# Interface changes in a minibinder designed against a DUF5666 protein

The target was a DUF5666 domain-containing protein from Chitinophagaceae.

Target sequence: MASKTKKIILYSIAGMVLIGTSIGYKMYNKEHFSVSGTRPSAAIAAIILHQTFSTDSTTAKNTFIGDEANQKIIQVDGEIAAIKEDQQGNTIILLKTATDGAFINCTMEGRTERINAGSKIVLKGICTGYNFDSEMGIPGDVILIRCIISN

Starting binder sequence: PRRIRRLYALLRLFRRFLQDFQFNQYRQGQQQQQQQELRFLKDFYYNEIVEYIRENGIDYDAEFLRRIRRYLRR

The predicted pose of the binder on its target:
Amino acid sequence: MASKTKKIILYSIAGMVLIGTSIGYKMYNKEHFSVSGTRPSAAIAAIILHQTFSTDSTTAKNTFIGDEANQKIIQVDGEIAAIKEDQQGNTIILLKTATDGAFINCTMEGRTERINAGSKIVLKGICTGYNFDSEMGIPGDVILIRCIISN
Amino acid sequence: PRRIRRLYALLRLFRRFLQDFQFNQYRQGQQQQQQQELRFLKDFYYNEIVEYIRENGIDYDAEFLRRIRRYLRR
Repeated sequence: MASKTKKIILYSIAGMVLIGTSIGYKMYNKEHFSVSGTRPSAAIAAIILHQTFSTDSTTAKNTFIGDEANQKIIQVDGEIAAIKEDQQGNTIILLKTATDGAFINCTMEGRTERINAGSKIVLKGICTGYNFDSEMGIPGDVILIRCIISN
Repeated sequence: PRRIRRLYALLRLFRRFLQDFQFNQYRQGQQQQQQQELRFLKDFYYNEIVEYIRENGIDYDAEFLRRIRRYLRR
């Protein structure tokens, strides 16, 4: 076994650590500043938010989804239907809507503890989309990211 | 109508289960086995939807069934 091979492996590992640390630092500072300290532009119940998107998605997108340079933060309250985890270990909270099998899909900033399905919650986050299936015409989830529990 | 609303609710629930199944398989590192099992589940849920359509007298044609199959495969 050549010592050059061990060196290359060590440099690759060190490089991935440095890249990951830099990315993590930038993401931490950006997210901390954008959502936590920002007043929501709207407050709405989960049931009404989803109904707005399912009734007239164009108007709802204009109301709740900002452009890329000026994303809107909204506050949403509702009953937790389910709690899941994404690939990065972030908590995903699904809020009940009036449409069976469709939810407000809230990806939280990091792991969220002391929450249970059936509980009511208030959170704020960035609304980024609505999972509408245009071929079938089937309403889906309203998507929120970078969500933080609001108190 | 209520029958169509219930059909769409089943479609959403089956698609969500398929997505959760795919995520759980990814976390376990079983991606190749995942493809075979996922294909089987997609076919199974498609057949359950077709049976629901027939049992509940919902109008359909071949294009409607193709759209349902694509919805479950996405």

All structures and outcomes described here were predicted by computation, and none was measured in an experiment.

## 1. Position 64

Changing F to Y at position 64, in the binder's third helix, gave a mutant that ranked worse than the starting design, which remained the incumbent. F64 had packed against target M136. Tyrosine kept the aromatic ring and added only a hydroxyl, yet the mutant could not be placed confidently on the target. The original contact did not explain this sensitivity.

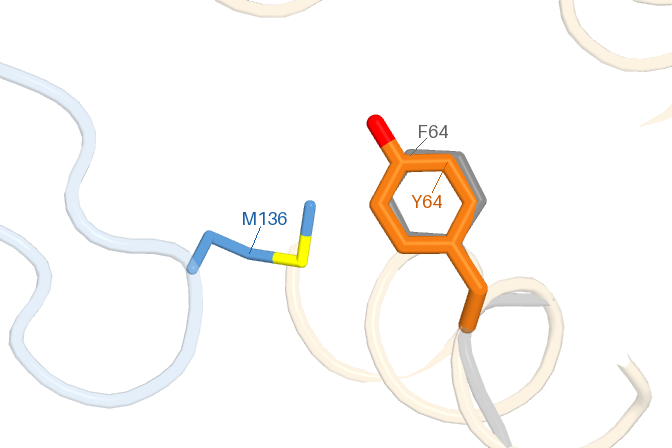
F to Y at position 64 beside target M136, with the mutant laid onto the earlier pose and the old side chain in gray, the new one in orange and the target in blue. Here and below, any dashes link polar atoms that lie close in one sampled model; some don't hold up in repeat predictions, and the text doesn't count them.

## 2. Positions 23 and 67

This mutant combined F to V at position 23 with R to P at position 67, and it ranked worse. F23, in the first helix, had rested on target D86 and Q87, and R67, in the third, on target E135 and M136. No reliable pose emerged. Valine has less reach than phenylalanine and proline tends to break helices, so either change could have been responsible.

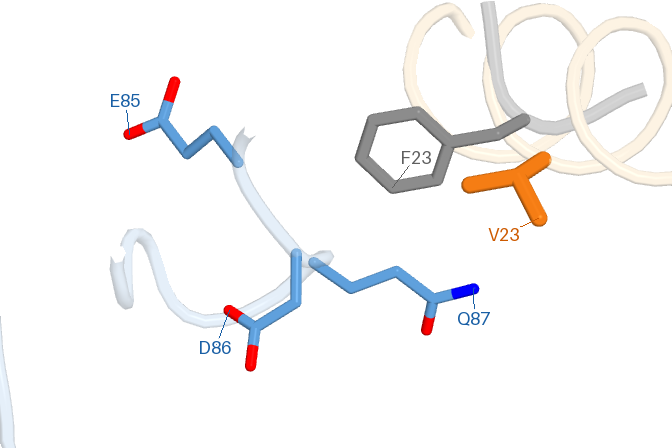
F to V at position 23, overlaid on the earlier pose near target E85, D86 and Q87.

## 3. Positions 12 and 67

With R to I at position 12 and R to K at position 67, the design ranked below the incumbent. R12, in the first helix, had hydrogen-bonded to the backbone of target D100 and packed against target G101, A102 and I138. An isoleucine side chain cannot form that bond, whereas lysine at 67 preserved a long, positive side chain. Position 12 was thus the likelier cause, although the changes were not separated and the pose was uncertain.

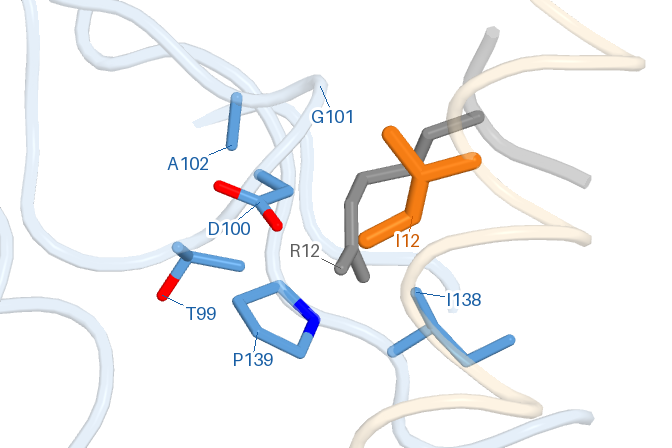
R to I at position 12, with target residues T99 to A102, I138 and P139.

## 4. Positions 15 and 23

Two first-helix changes, R to V at position 15 and F to I at position 23, together ranked worse. R15 had formed a salt bridge with target D133, which valine cannot do, and isoleucine removed the flat ring that had lain against target D86 and Q87. Both new residues were also β-branched, a shape less favorable in helices. The mutant had no dependable pose to distinguish these possibilities.

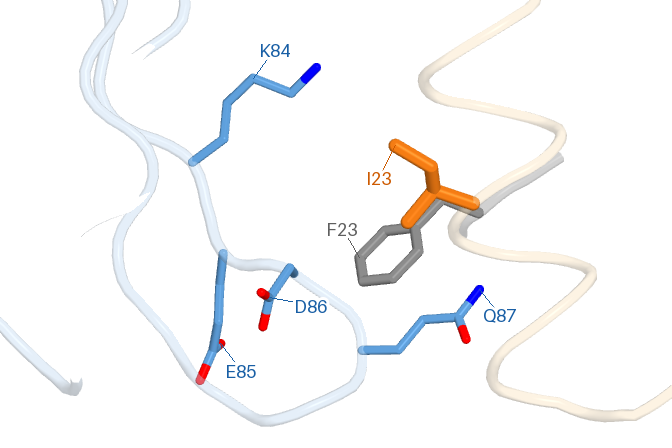
F to I at position 23, superposed on the earlier pose beside target K84 to Q87.

## 5. Position 71

A worse ranking followed the change of Y to M at position 71. This third-helix tyrosine had packed against target D133, M136 and I138, a patch that was part acidic and part hydrophobic. Methionine offered a nonpolar surface but neither a rigid ring nor a polar tip, which may explain why its placement was uncertain.

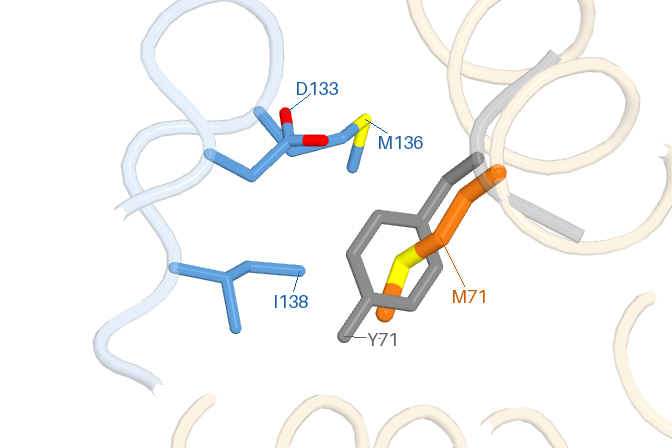
Y to M at position 71, laid onto the earlier pose with target D133, M136 and I138.

## 6. Position 9

Replacing A with P at position 9 also ranked worse. A9 had packed against target D100, and the mutant yielded no trustworthy pose. Proline lacks the backbone NH needed for helical hydrogen bonding, so it may have distorted the first helix near binder Y8, L11 and R12, all of which had touched the target.

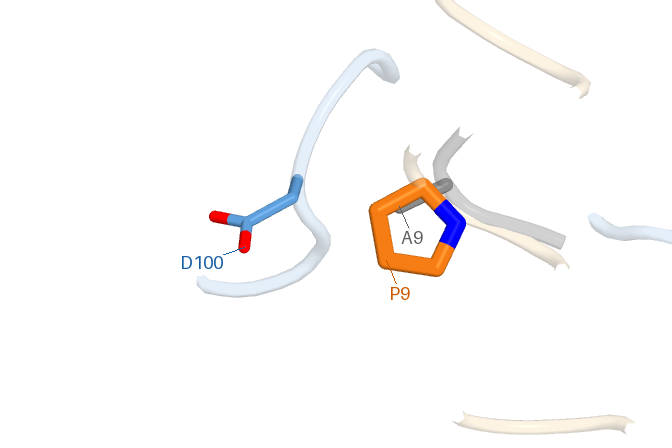
A to P at position 9, overlaid on the earlier pose next to target D100.

## 7. Positions 23 and 70

The pairing of F to A at position 23 and R to H at position 70 ranked worse than the incumbent. Alanine removed the ring that had met target D86 and Q87. Histidine, shorter than arginine and mostly uncharged at neutral pH, was a poor candidate to keep the third-helix salt bridge between R70 and target E135. The complex was not predicted with confidence, and neither change could be singled out.

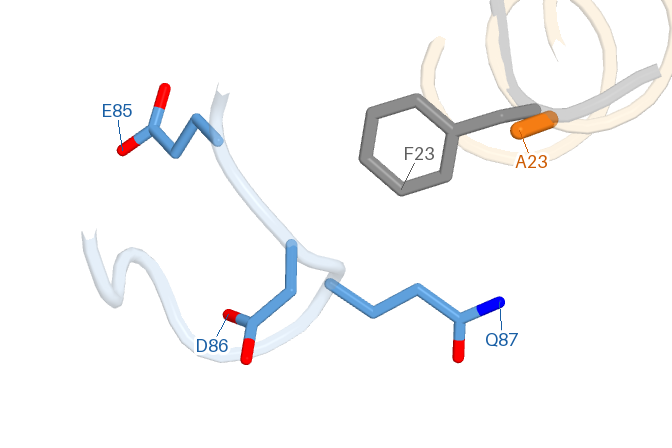
F to A at position 23, superposed on the earlier pose near target E85, D86 and Q87.

## 8. Position 67

Changed alone, R to Y at position 67 ranked worse. Arginine had laid its flexible chain against target M136 and E135, bringing a positive charge near the glutamate. The stiff, neutral ring of tyrosine plausibly suited this spot less well, though no reliable pose was available to confirm it.

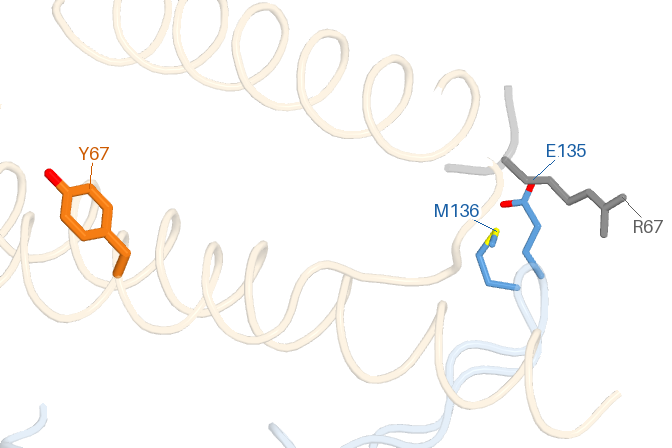
R to Y at position 67, laid onto the earlier pose beside target E135 and M136.

## 9. Position 16

The mutant carrying R to M at position 16 ranked below the incumbent. From the first helix, R16 had formed a salt bridge with target D141, hydrogen-bonded to the backbone of target G101 and packed on target F103, though it lay near the like charge of target K84. Methionine removed that repulsion but could not supply the polar interactions. The worse ranking and uncertain pose suggested that those interactions mattered more.

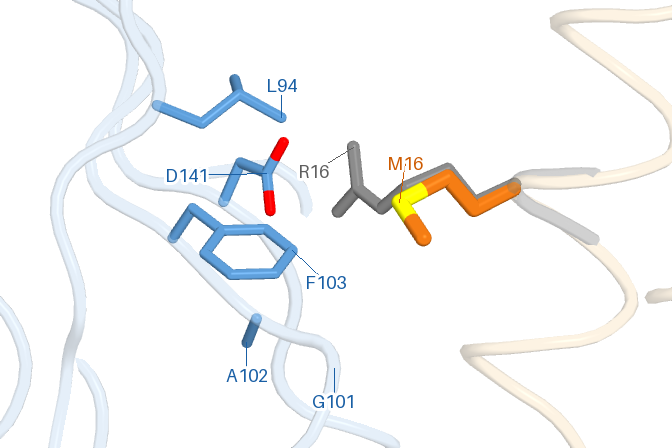
R to M at position 16, overlaid on the earlier pose among target L94, G101, A102, F103 and D141.

## 10. Positions 15 and 70

R to T at position 15, together with R to E at position 70, ranked worse. The arginines had formed salt bridges with target D133 and E135, respectively. Threonine removed one positive charge and glutamate reversed the other, probably making the binder a poorer match for this acidic loop. No confident placement was found, and the individual effects were unresolved.

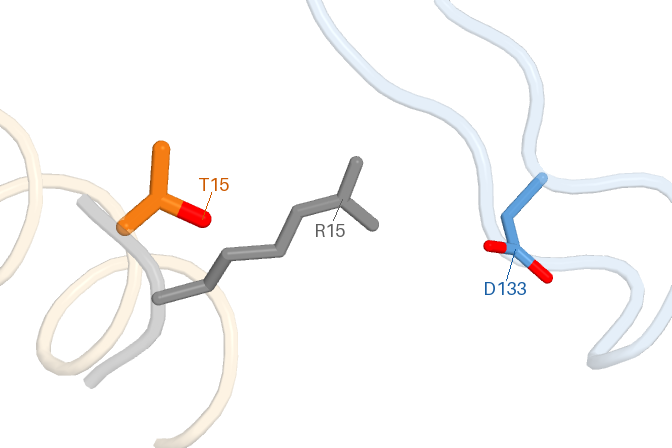
R to T at position 15, superposed on the earlier pose near target D133.

## 11. Position 71

The conservative change of Y to F at position 71 ranked worse, leaving the starting design as the incumbent. Phenylalanine retained the ring that had packed on target D133, M136 and I138, but the pose became uncertain. Since methionine had also ranked worse, the hydroxyl may have mattered, perhaps by suiting the polar surroundings of D133. No hydrogen bond from Y71 had been seen, however.

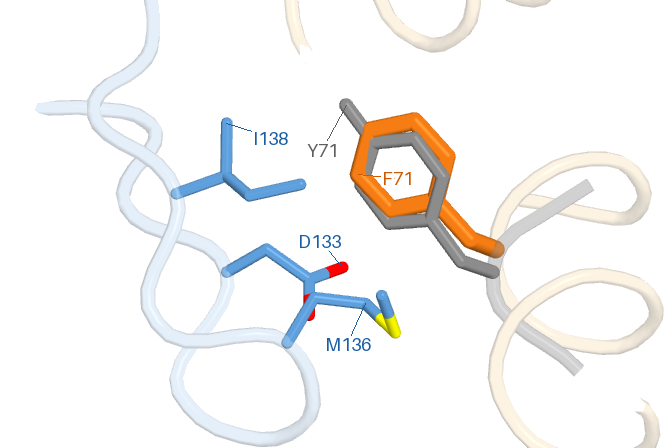
Y to F at position 71, with target D133, M136 and I138.

## 12. Positions 42 and 67

K to R at position 42 and R to K at position 67 produced a mutant that ranked far better and became the incumbent. Position 42, in the second helix, had no stable contact with the target before or after. K67 packed against target E135 and M136, just as R67 had. Both changes conserved charge, and the contacts did not account for so large a gain. The lysine had also been present in mutant 3, which ranked worse, but neither change was tested alone. Both were carried forward.

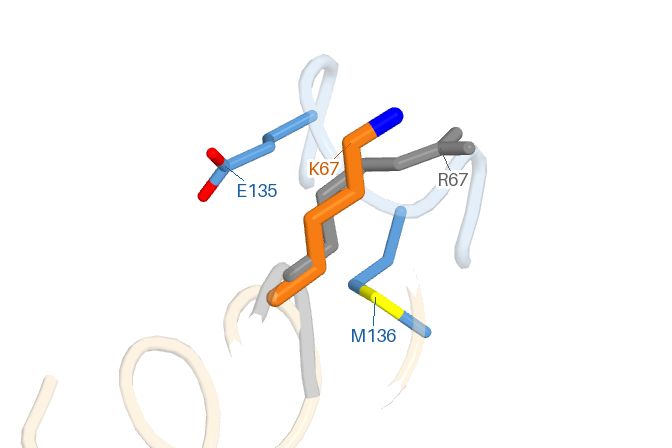
R to K at position 67, beside target E135 and M136.

## 13. Position 23

On the new incumbent, F to Y at position 23 ranked far worse. F23 had packed against target Q87, and adding a hydroxyl left the mutant without a credible pose. The site may have had little room for a longer, more polar ring. As the first change made at this position alone, it gave the clearest evidence for keeping phenylalanine.

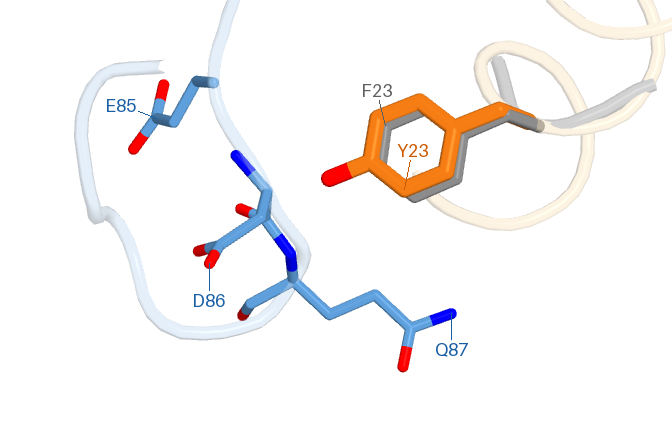
F to Y at position 23, laid onto the earlier pose near target E85, D86 and Q87.

## 14. Position 70

Shortening R to A at position 70 ranked worse. The salt bridge to target E135 disappeared, and alanine only grazed that residue. The pose also shifted, with binder R16, F17 and D20 newly packing on target M16, S12 and I19, respectively. These contacts near the target's N-terminus apparently did not compensate. The result suggested that R70 helped to anchor the binder, consistent with the earlier mutants carrying histidine or glutamate there.

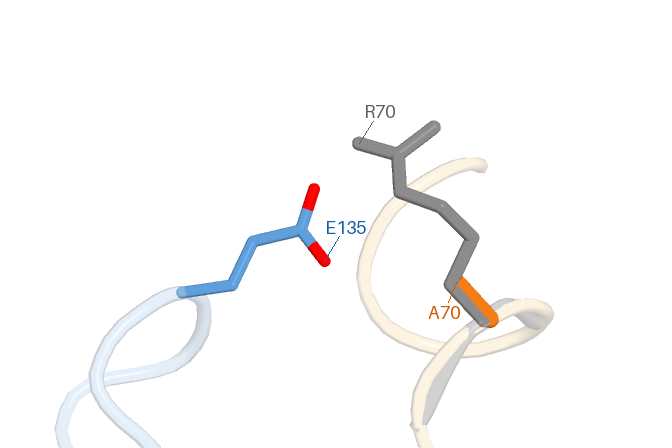
R to A at position 70 near target E135, with the old binder laid onto the new pose.

## 15. Position 11

The ranking was far worse after L was changed to F at position 11. This first-helix leucine had packed against target I138, and no dependable pose was obtained with phenylalanine. Both side chains are hydrophobic, so shape was the likely issue: a bulkier, rigid ring may have crowded a residue also contacted by binder Y8, R12 and Y71.

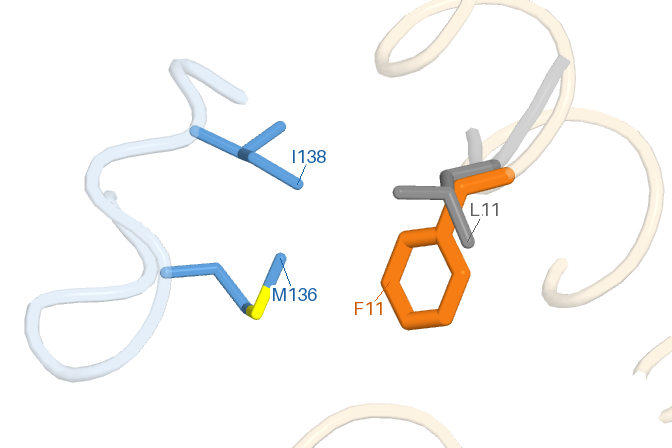
L to F at position 11, overlaid on the earlier pose with target M136 and I138.

## 16. Position 64

F to Y at position 64, now made alongside R42 and K67, ranked better, and this mutant became the incumbent. Y64 packed against target M136 as phenylalanine had, with no new contact to explain the gain. The same change had ranked worse in mutant 1, so its effect appeared to depend on the surrounding sequence. Position 67 lay about one helical turn away and also touched M136, but a link between the two was not established.

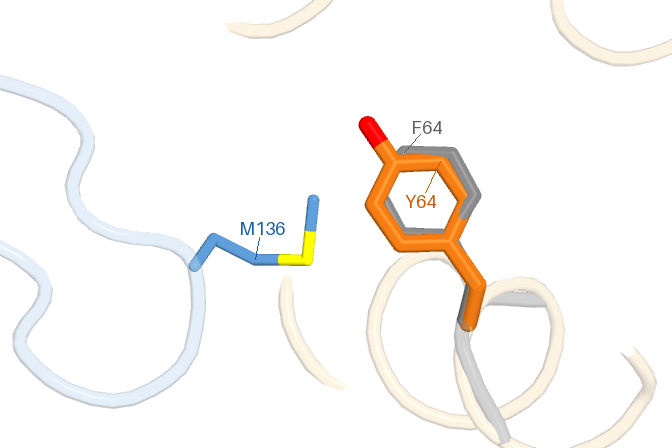
F to Y at position 64 beside target M136, with the old binder superposed on the new pose.

## 17. Positions 3 and 23

Combining R to A at position 3 with F to N at position 23 ranked far worse. Neither residue at position 3, early in the first helix, made a lasting target contact. N23 packed on target Q87 and gained a hydrogen bond to it, but lost the packing that F23 had made with target D86, and the pose shifted. The new bond was probably a poor trade for the ring, although a contribution from position 3 could not be excluded.

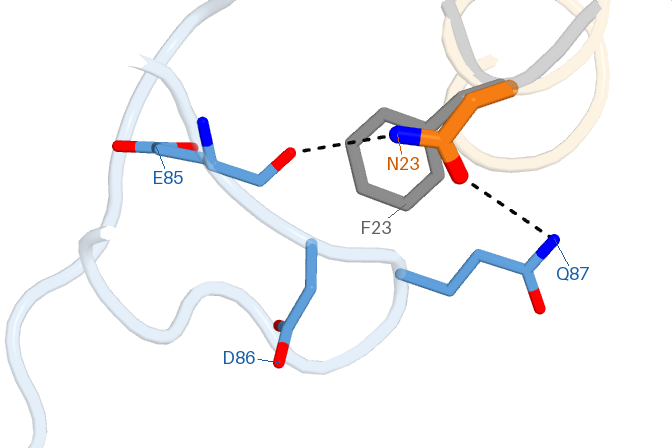
F to N at position 23 near target E85, D86 and Q87, with the old binder laid onto the new pose.

## 18. Positions 13 and 17

The mutant with L to A at position 13 and F to E at position 17 ranked worse, and the incumbent was retained. Neither first-helix position touched the target consistently before or after, so interface contacts did not explain the result. Removing hydrophobic bulk and adding a negative charge might instead have affected the binder's own structure.

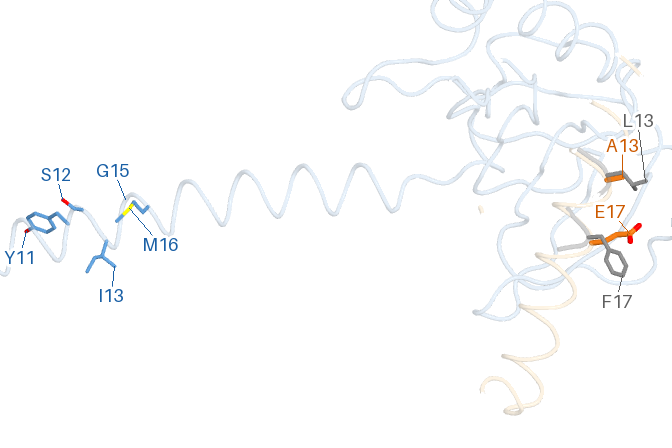
L to A at position 13 and F to E at position 17, with target Y11, S12, I13, G15 and M16.

## Final design and target preferences

The best design was mutant 16, which carried K to R at position 42, F to Y at position 64 and R to K at position 67. It ranked far better than the starting design, and its interface was predicted with confidence.

Final binder sequence: PRRIRRLYALLRLFRRFLQDFQFNQYRQGQQQQQQQELRFLRDFYYNEIVEYIRENGIDYDAEYLRKIRRYLRR

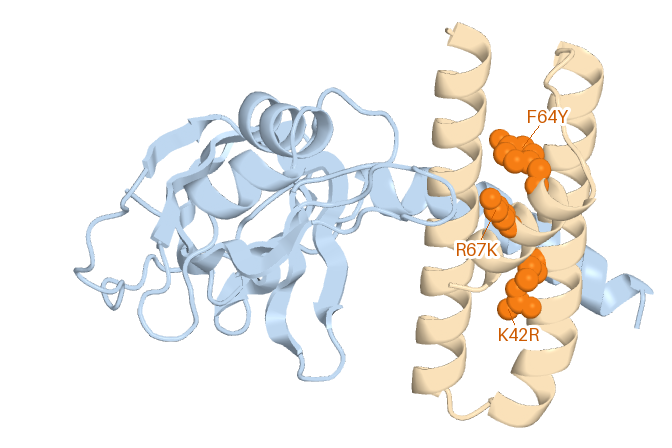
The final complex, with the target in pale blue, the binder in pale orange and the side chains that differ from the start as orange spheres.

The predictions favored closely fitted packing around target M136 and I138. Binder Y8, L11 and Y71 met I138, while Y64, K67, I68 and Y71 met M136. Leucine was preferred to phenylalanine at 11, and tyrosine to phenylalanine or methionine at 71. Tyrosine at 64 was favored only once R42 and K67 were present.

Around this patch, the predictions favored long, positive side chains. Binder R70 paired with target E135, R74 with target D133 and E135, and R16 with target D141, while K67 lay against E135. R12 and R16 also hydrogen-bonded to the target backbone, R12 at D100 and P139 and R16 at G101.

Along target K84 to Q87, the favored arrangement was phenylalanine at binder position 23 against D86 and Q87, flanked by binder Y26 on Q87 and by salt bridges from binder D20 to K84 and binder R27 to E85. Those flanking residues, like Y8, I68 and R74, were never varied.

The predictions argued against proline in the contacting helices, removing the positive charge at 16 or 70, enlarging position 11 and replacing F23, for which every mutant ranked worse. Even conservative changes moved the ranking substantially, so each was best judged in the sequence that would carry it.